Mutating a nanobody against a Bacteroidota cAMP-binding domain

A surface that mixes acidic and basic side chains with exposed backbone and small nonpolar patches poses a problem of fit: a binder has to pair charges, satisfy hydrogen bonds and pack closely all at once. The target here, the cAMP-binding domain of a Bacteroidota CRP or cAMP-dependent protein kinase regulatory subunit, presented such a surface across several helices and loops. The binder was a 115-residue nanobody. All structures and binding effects were computed, not measured.

Target sequence: MFTKNETDQSNLSTTDRLRKEIEEFVCLSEQELDFVLDHFQLRHFKKHQIILHEGDNAQHEYFVLDGLLRVTKLDATGKEHILQFGMENRWITDSEAYHTQSKATLTIDCLEKTTAFSLTLEQRDKLCQALPKMETFFLKKTTLALLTLQKRILCFLSSNASDRYHHILSVYPGLIQRVPKAMIASYLGVSRETLSRLSKTNP

Starting nanobody: QVQLQESGGGLVQPGGSLRLSCAASGSIAFIYQMGWYRQPPGKQREWVATITRNGFKRYADSVKGRFAISRDNAKNTVYLQMNDLKPEDTAVYYCNAVNYLIASWGQGTQVTVSS

Structure prediction before any mutation:
Amino acid sequence: MFTKNETDQSNLSTTDRLRKEIEEFVCLSEQELDFVLDHFQLRHFKKHQIILHEGDNAQHEYFVLDGLLRVTKLDATGKEHILQFGMENRWITDSEAYHTQSKATLTIDCLEKTTAFSLTLEQRDKLCQALPKMETFFLKKTTLALLTLQKRILCFLSSNASDRYHHILSVYPGLIQRVPKAMIASYLGVSRETLSRLSKTNP
Amino acid sequence: QVQLQESGGGLVQPGGSLRLSCAASGSIAFIYQMGWYRQPPGKQREWVATITRNGFKRYADSVKGRFAISRDNAKNTVYLQMNDLKPEDTAVYYCNAVNYLIASWGQGTQVTVSS
């Protein structure tokens, strides 16, 4: 017989979603959870809304509850490069701008109607001062983000396009069914023609 | 290295049900996500459902309300309950596990829905 780990996520409260994310790494009492929640703000964004534009003050990091975010950079020629997607249960921000409190160097927009918790650096610092176990949580979260970024760099440097394609199928479950192929090609660093060919081959 | 073993496939009539199982073994300590994909005849592999280590579940639109993913953390086993099966659900179903962004795949189990 299955246990509470089988709960249907579609019925979880926003509070339970954040609790489960934090409790992957640290335990919270009910009072501690309430204190943590006081530092987050629940946000609702429309499809196509730009929630951070290059040059803005980057005030928030986001934990995606439902929806899909995209992180992009315009290069000097005006070409758009996709750095990252933010699917459900992912943390998204312009990390340099957020942590150094400088102007945004990236754009973040919503590919779908999106619900997320947001957290300012000021509130994150207050939370960690008052509840030090949250420093442990953020350290572990950041370590995993580093591993993800390292893997992405290694994929660009050493993996062929086919391996990159099949890897994204696993890392971003269902993303290919949620976005245009052109976005997938941009993220993988391949042409649309190459992606079309890869999508017709086995892993 | 993670090894994945699927079971539970078979032939079923439209409207019927099947339950797929996938047991994970080997280097399983840091599997944070498991899921099911399927490859219909002559088509590309497509995502069906995922469940994260903390129990978060997602489903492809084509199966919402008919399929249910679940897991037994003690056994490192994920299940896919498939109800109200349709001919278009005919495919090889693959189990998937993600560990440090490295994906492991099973060998697949055939599901055939026909009268």

Numbering ran sequentially along each chain, without an antibody scheme. In the starting model, binder Gln33, Tyr37, Trp47 and Thr50 met the target between Leu169 and Gln177. The binder's CDR2 loop faced a charged region that included target Arg17, Lys20, Glu24 and Glu88, while CDR3 reached target Leu147 and Ser170. Each trial began from the best design so far, and only predicted improvements were carried forward.

Trial 1 placed I102L in CDR3, and predicted binding was about level with the start. Binder Ile102 had no stable target contact, and leucine only grazed target Lys151. Exchanging similar nonpolar side chains at the periphery probably mattered little, and isoleucine stayed.

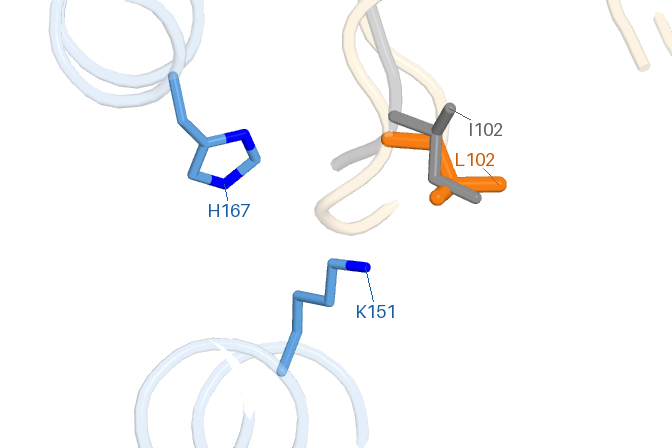
I102L near target Lys151 and His167, with the old side chain gray, the new one orange and target residues blue. Each close-up shows one of several predicted models, with close polar atoms joined by dashes; the text goes by what most predictions agree on, which may be fewer bonds.

In trial 2, the predicted change for N54E was a decrease in binding. Binder Asn54 in CDR2 had rested against target Lys20, whereas the glutamate variant could not be placed reliably. An acid beside a lysine might seem attractive, but target Glu21 and Glu24 also lay nearby and may have opposed it.

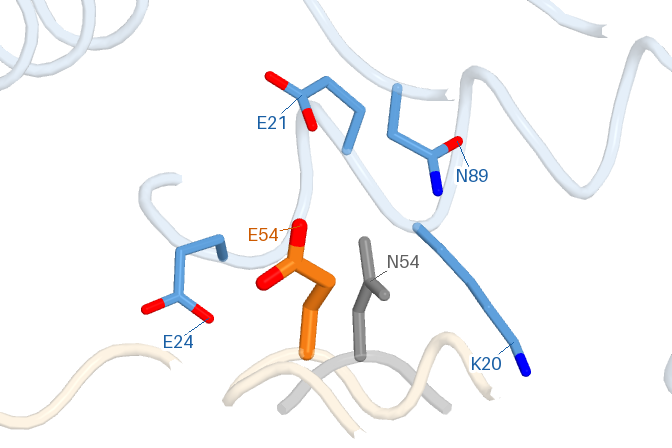
N54E with target Lys20, Glu21, Glu24 and Asn89.

In trial 3, the F30G+Q33T variant's predicted affinity decreased sharply. In the binder's CDR1, Phe30 had made no lasting contact, but Gln33 had hydrogen-bonded to the backbone of target Ser170 and lain against Pro173. The shorter threonine may have lacked that reach, although the pose was uncertain and the two mutations could not be separated.

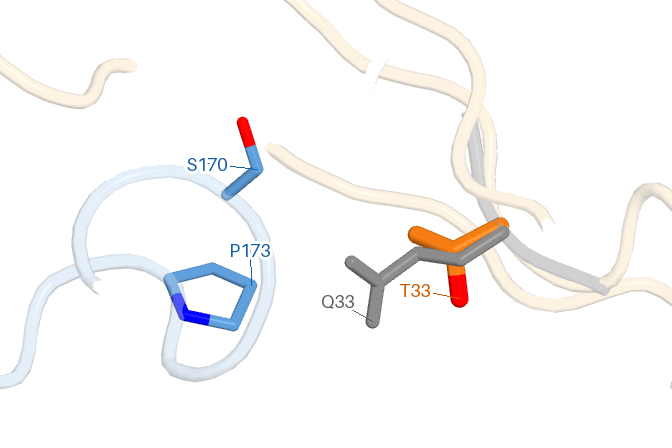
Q33T overlaid on the earlier pose, with target Ser170 and Pro173.

Trial 4 built the Y32R variant, which was modelled as the stronger binder. Tyr32 in CDR1 had no consistent partner, whereas arginine formed a salt bridge with target Glu24 and packed against Phe25. Its long, positively charged side chain apparently gained more than was lost as binder Phe56 and Lys57 left target Gln9 and Thr7. Y32R was carried forward.

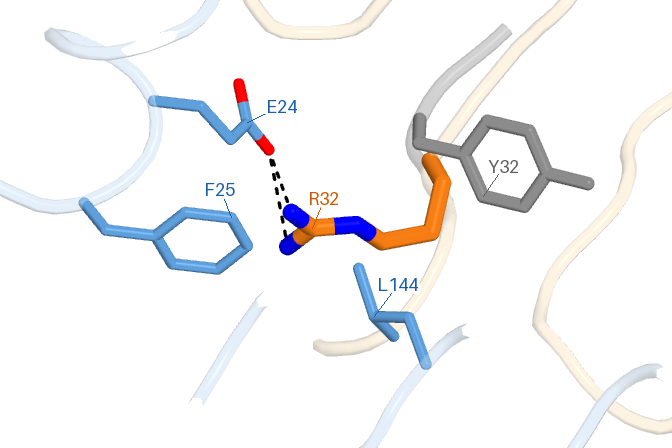
Y32R with target Glu24, Phe25 and Leu144.

With R32Y+R53H in trial 5, the best design so far remained much the better predicted binder. The restored binder Tyr32 hydrogen-bonded to target Arg90 but gave up the Glu24 salt bridge and Phe25 packing, and the pose shifted. Binder His53, like the arginine before it, leaned on target Glu24. Removing positive charge near this acid plausibly hurt, though the share due to R53H was not isolated.

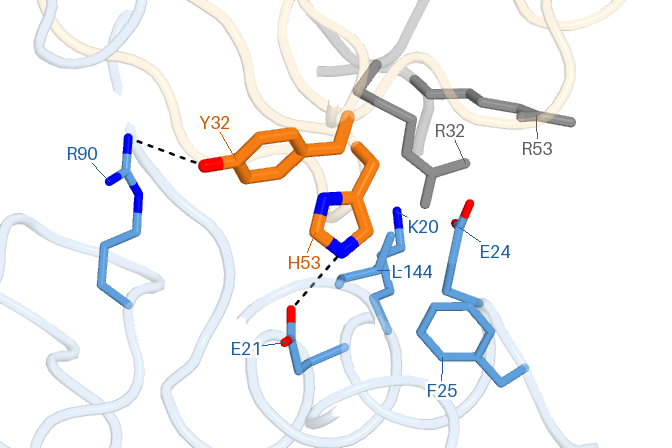
R32Y+R53H with target Lys20, Glu21, Glu24, Phe25, Arg90 and Leu144.

In trial 6, the computed effect of R58Y on binding was detrimental. Binder Arg58 in CDR2 had formed a salt bridge with target Glu88 and a hydrogen bond to the Pro173 backbone. Tyrosine instead bonded to target Asn89 in an altered pose. Relief from the like charge of target Arg178 seemingly did not repay the lost pairing.

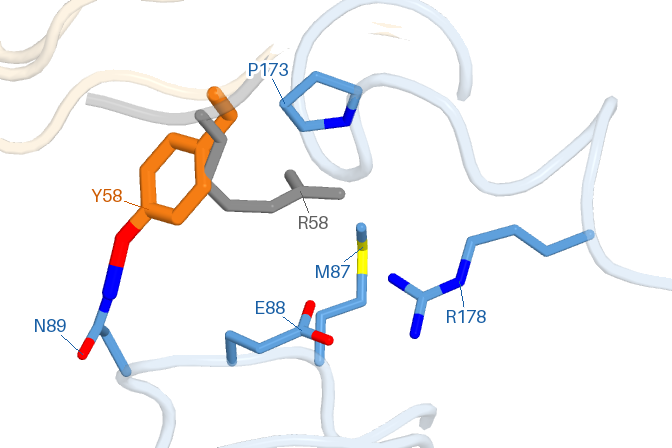
R58Y with target Glu88, Asn89, Pro173 and Arg178.

Trial 7 put Q33G on the binder, and predicted binding fell far below the best design so far. Glycine removed the side chain that had bonded to the backbone of target Ser170, and no dependable pose emerged. This single mutation suggested that the glutamine helped anchor the nanobody.

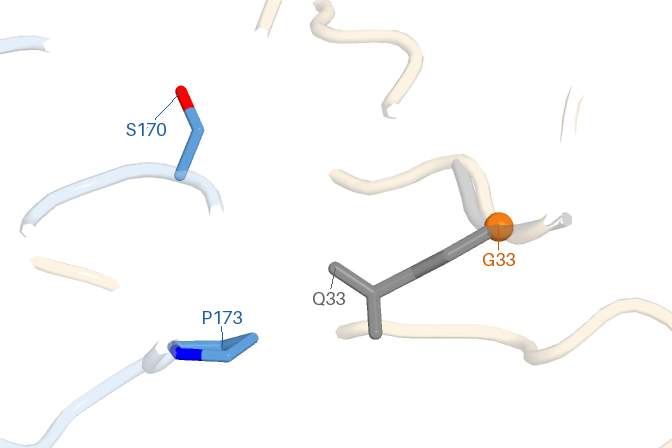
Q33G overlaid on the earlier pose, with target Ser170 and Pro173.

For N54D in trial 8, the computed change in binding was a large decrease. The neutral amide of binder Asn54 had packed against target Lys20 and bonded to its backbone. Aspartate has a similar size but carries a charge and lacks the amide's hydrogen-bond donor. Either difference could have mattered, but the pose was too uncertain to tell.

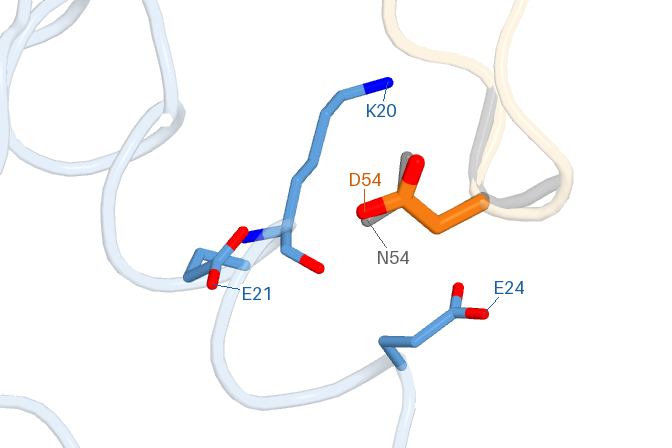
N54D overlaid on the earlier pose, with target Lys20, Glu21 and Glu24.

In trial 9, the T52Y+A103G variant's predicted affinity increased greatly. Binder Thr52 in CDR2 had lacked a stable contact, but the larger tyrosine reached target Asn89, which binder Phe56 released. In CDR3, Gly103 only brushed target Ser170, as alanine had. As the pose shifted, binder Trp47 gained packing against target Gln177, and binder Asn54 bonded to target Asn89. The ring may have filled a gap while glycine eased the fit, but neither was tested alone. Both were kept.

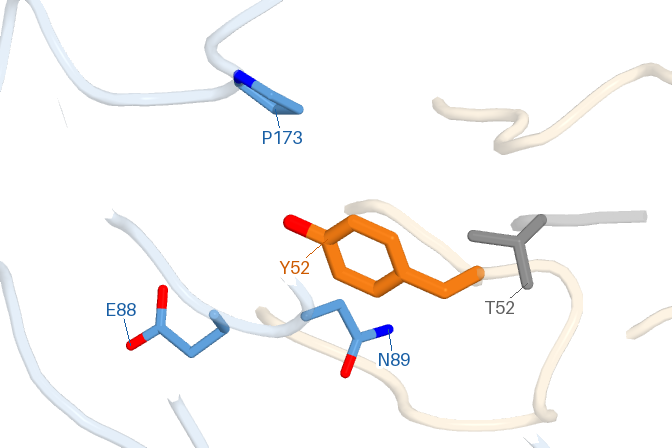
T52Y with target Glu88, Asn89 and Pro173.

Trial 10 built F56K from this design and gave a much weaker predicted binder. The ring of binder Phe56 had lain against target Asn11, Arg17 and Glu88. Lysine formed a salt bridge with target Asp66 but brought positive charge beside Arg17. The pose moved, and binder Gln33 lost its bond to target Ser170. Despite its charges, this patch appeared to suit a neutral ring better.

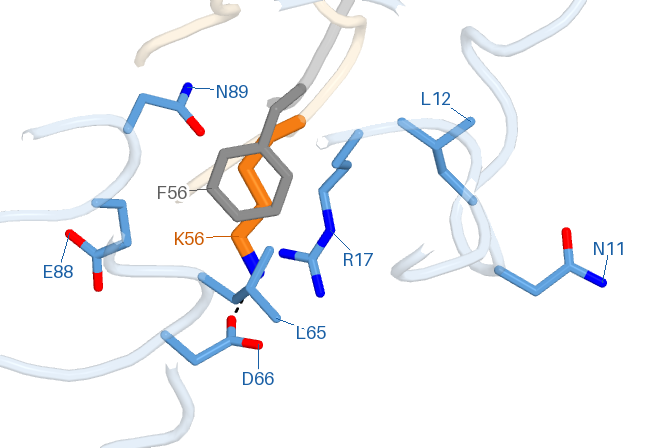
F56K with target Asn11, Arg17, Asp66 and Glu88.

With T50D in trial 11, the best design so far was still expected to bind better. Binder Thr50 had packed against target Pro173, which aspartate scarcely reached. New hydrogen bonds appeared elsewhere, but binder Gln33 and Tyr37 lost theirs to the target backbone at Ser170 and Leu169. A carboxylate was probably a poor neighbor for the nonpolar proline ring.

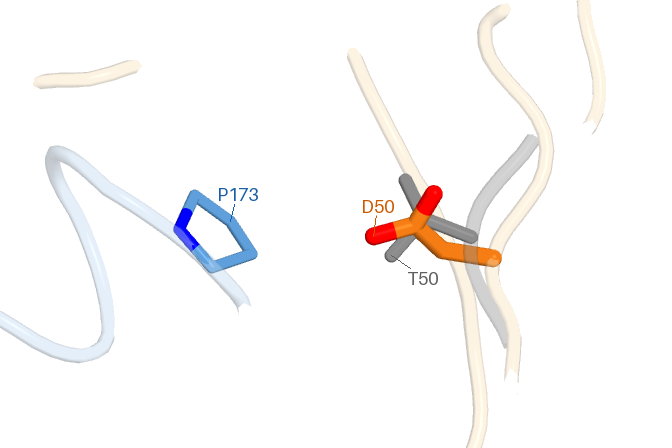
T50D with target Pro173.

In trial 12, the effect of G55M+R58K on predicted binding was unfavorable. Binder Gly55 had grazed target Leu12, and methionine found no regular partner. Binder Lys58 kept the salt bridge with target Glu88 but lost arginine's hydrogen bond to the Pro173 backbone. Charge alone may therefore have been insufficient, although replacing a flexible loop glycine could also have contributed.

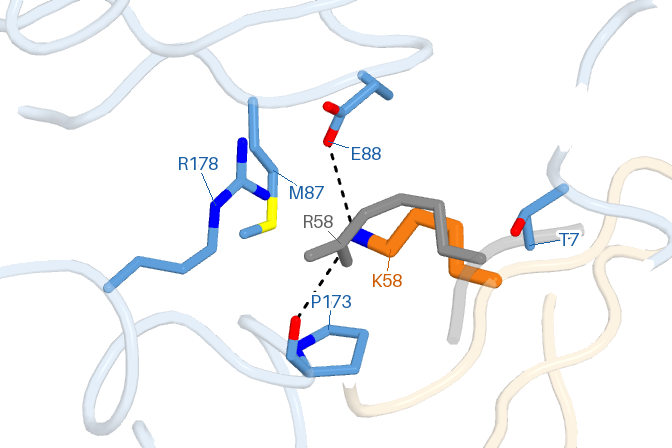
R58K with target Glu88, Pro173 and Arg178.

Trial 13 introduced F56Y+G103N, and modelled binding went down. Binder Tyr56 retained packing against target Arg17 and Glu88 and bonded to Asp66, while binder Asn103 bonded to target His167 and Ser170. However, the pose shifted and binder Tyr52 left target Asn89. The new contacts did not explain the decline or assign it to either mutation.

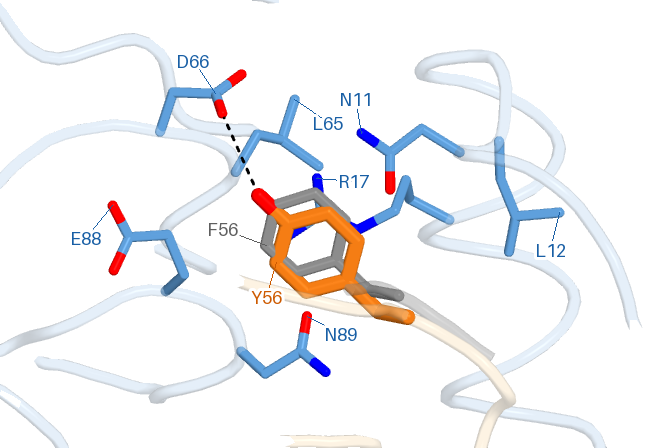
F56Y with target Arg17, Asp66, Glu88 and Asn89.

For L101W in trial 14, essentially no change in binding was predicted. In CDR3, tryptophan kept leucine's contact with target Leu147 and extended to Lys151. Binder Arg32 and Trp47 meanwhile lost packing against target Leu144 and Gln177, possibly offsetting the larger ring's contribution. Leucine was retained.

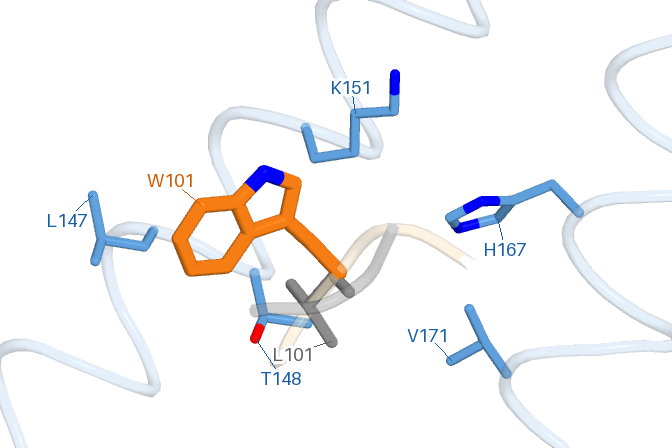
L101W with target Leu147, Thr148 and Lys151.

In trial 15, the I102D variant's predicted affinity was roughly maintained. Aspartate formed a salt bridge with target Lys151, where binder Ile102 had made no persistent contact. An ion pair at the edge of an interface often barely repays the loss of surrounding water, which may have applied here. The mutation was not kept.

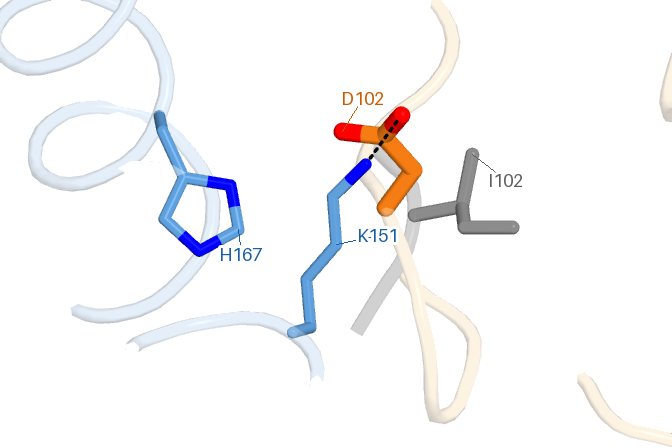
I102D with target Lys151 and His167.

Trial 16 built N54D+V98A, which was computed to be the stronger binder. Binder Asp54 gave up asparagine's bond to target Asn89, formed a salt bridge with Arg17 and stayed against Lys20. In CDR3, Val98 had packed against target Ser170 and Val171, which alanine only skimmed. The pose shifted, bringing binder Ile31 and Met34 onto the target's N-terminus and breaking the bond from binder Gln33 to target Ser170. Because N54D alone had fared badly in trial 8, the smaller Ala98 or the intervening T52Y+A103G may have allowed a pose that suited the acid. Both new mutations were carried forward.

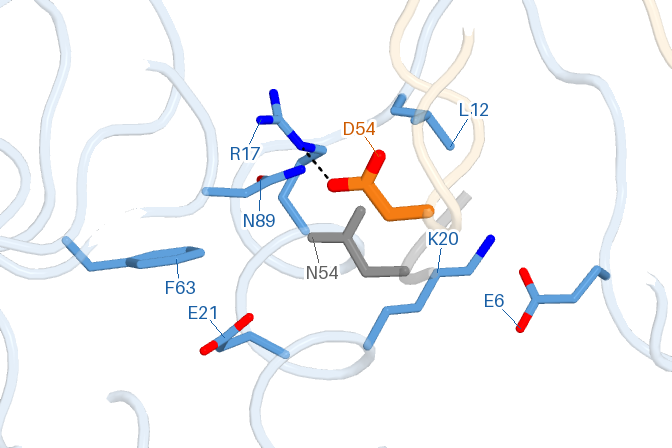
N54D with target Arg17, Lys20, Glu21 and Asn89.

With G103L in trial 17, the best design so far remained the better predicted binder by a wide margin. Binder Gly103 had made only glancing contact with target Ser170 and Val171. Leucine packed against target Leu169 and Ser170, but binder Gln33 and Tyr37 lost their bonds to the target backbone at Val171 and Leu169. The added bulk probably pried these neighbors away.

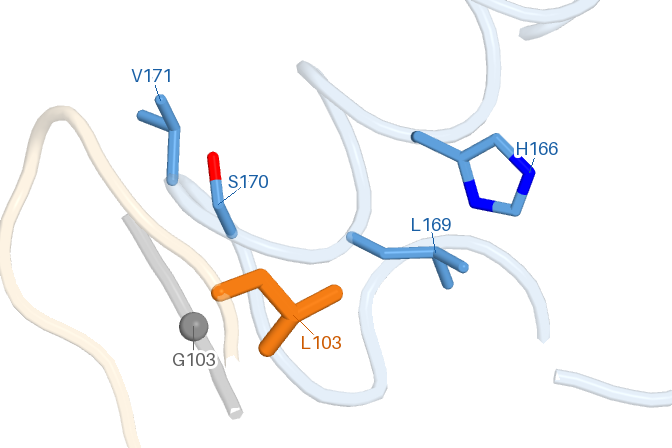
G103L with target His166, Leu169, Ser170 and Val171.

In trial 18, the predicted effect of F56Y+Y100W was about neutral. Binder Tyr56 preserved phenylalanine's packing and added a hydrogen bond to target Asp66. In CDR3, Trp100 stayed against target Arg90 and Leu144 but replaced tyrosine's bond to the Asn89 backbone with packing. The two aromatic exchanges may each have been tolerated or may have cancelled, and neither was kept.

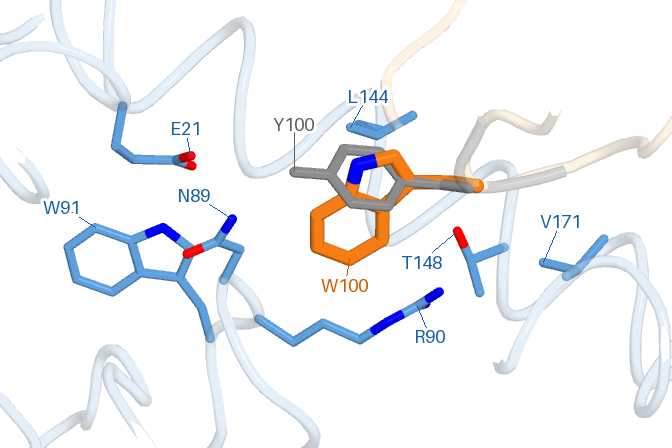
Y100W with target Asn89, Arg90 and Leu144.

The best design overall came from trial 16 and carried Y32R+T52Y+N54D+V98A+A103G. It was predicted to bind far better than the starting nanobody, with a confidently modelled interface.

Final sequence: QVQLQESGGGLVQPGGSLRLSCAASGSIAFIRQMGWYRQPPGKQREWVATIYRDGFKRYADSVKGRFAISRDNAKNTVYLQMNDLKPEDTAVYYCNAANYLIGSWGQGTQVTVSS

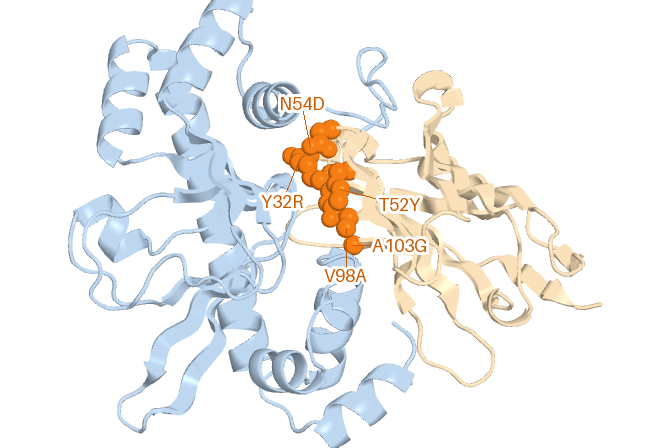
The final complex, with the target pale blue, the binder pale orange and side chains that differ from the start as orange spheres.

Taken together, the predictions favored a close fit to the target from Leu169 to Gln177. Binder Gln33 and Tyr37 supplied hydrogen bonds to its backbone, while binder Trp47 and an uncharged Thr50 covered target Pro173. Glycine at binder position 103 appeared to leave room for this arrangement. On the charged face, the predictions favored binder Arg32 against target Glu24, binder Arg58 against target Glu88, and an aromatic ring at binder position 56 against target Arg17. Binder Tyr52, finally resting on target Glu88, was supported only in combination, as were binder Asp54 and Ala98.

The predictions argued against shortening binder Gln33, adding bulk at position 103, placing aspartate at 50 or lysine at 56, and introducing an acid at 54 without the accompanying mutations. Extra contacts from binder positions 101 and 102 brought no clear computed benefit. Across the trials, a new salt bridge or hydrogen bond was not enough by itself to improve predicted binding, and each had to be weighed against the contacts it displaced.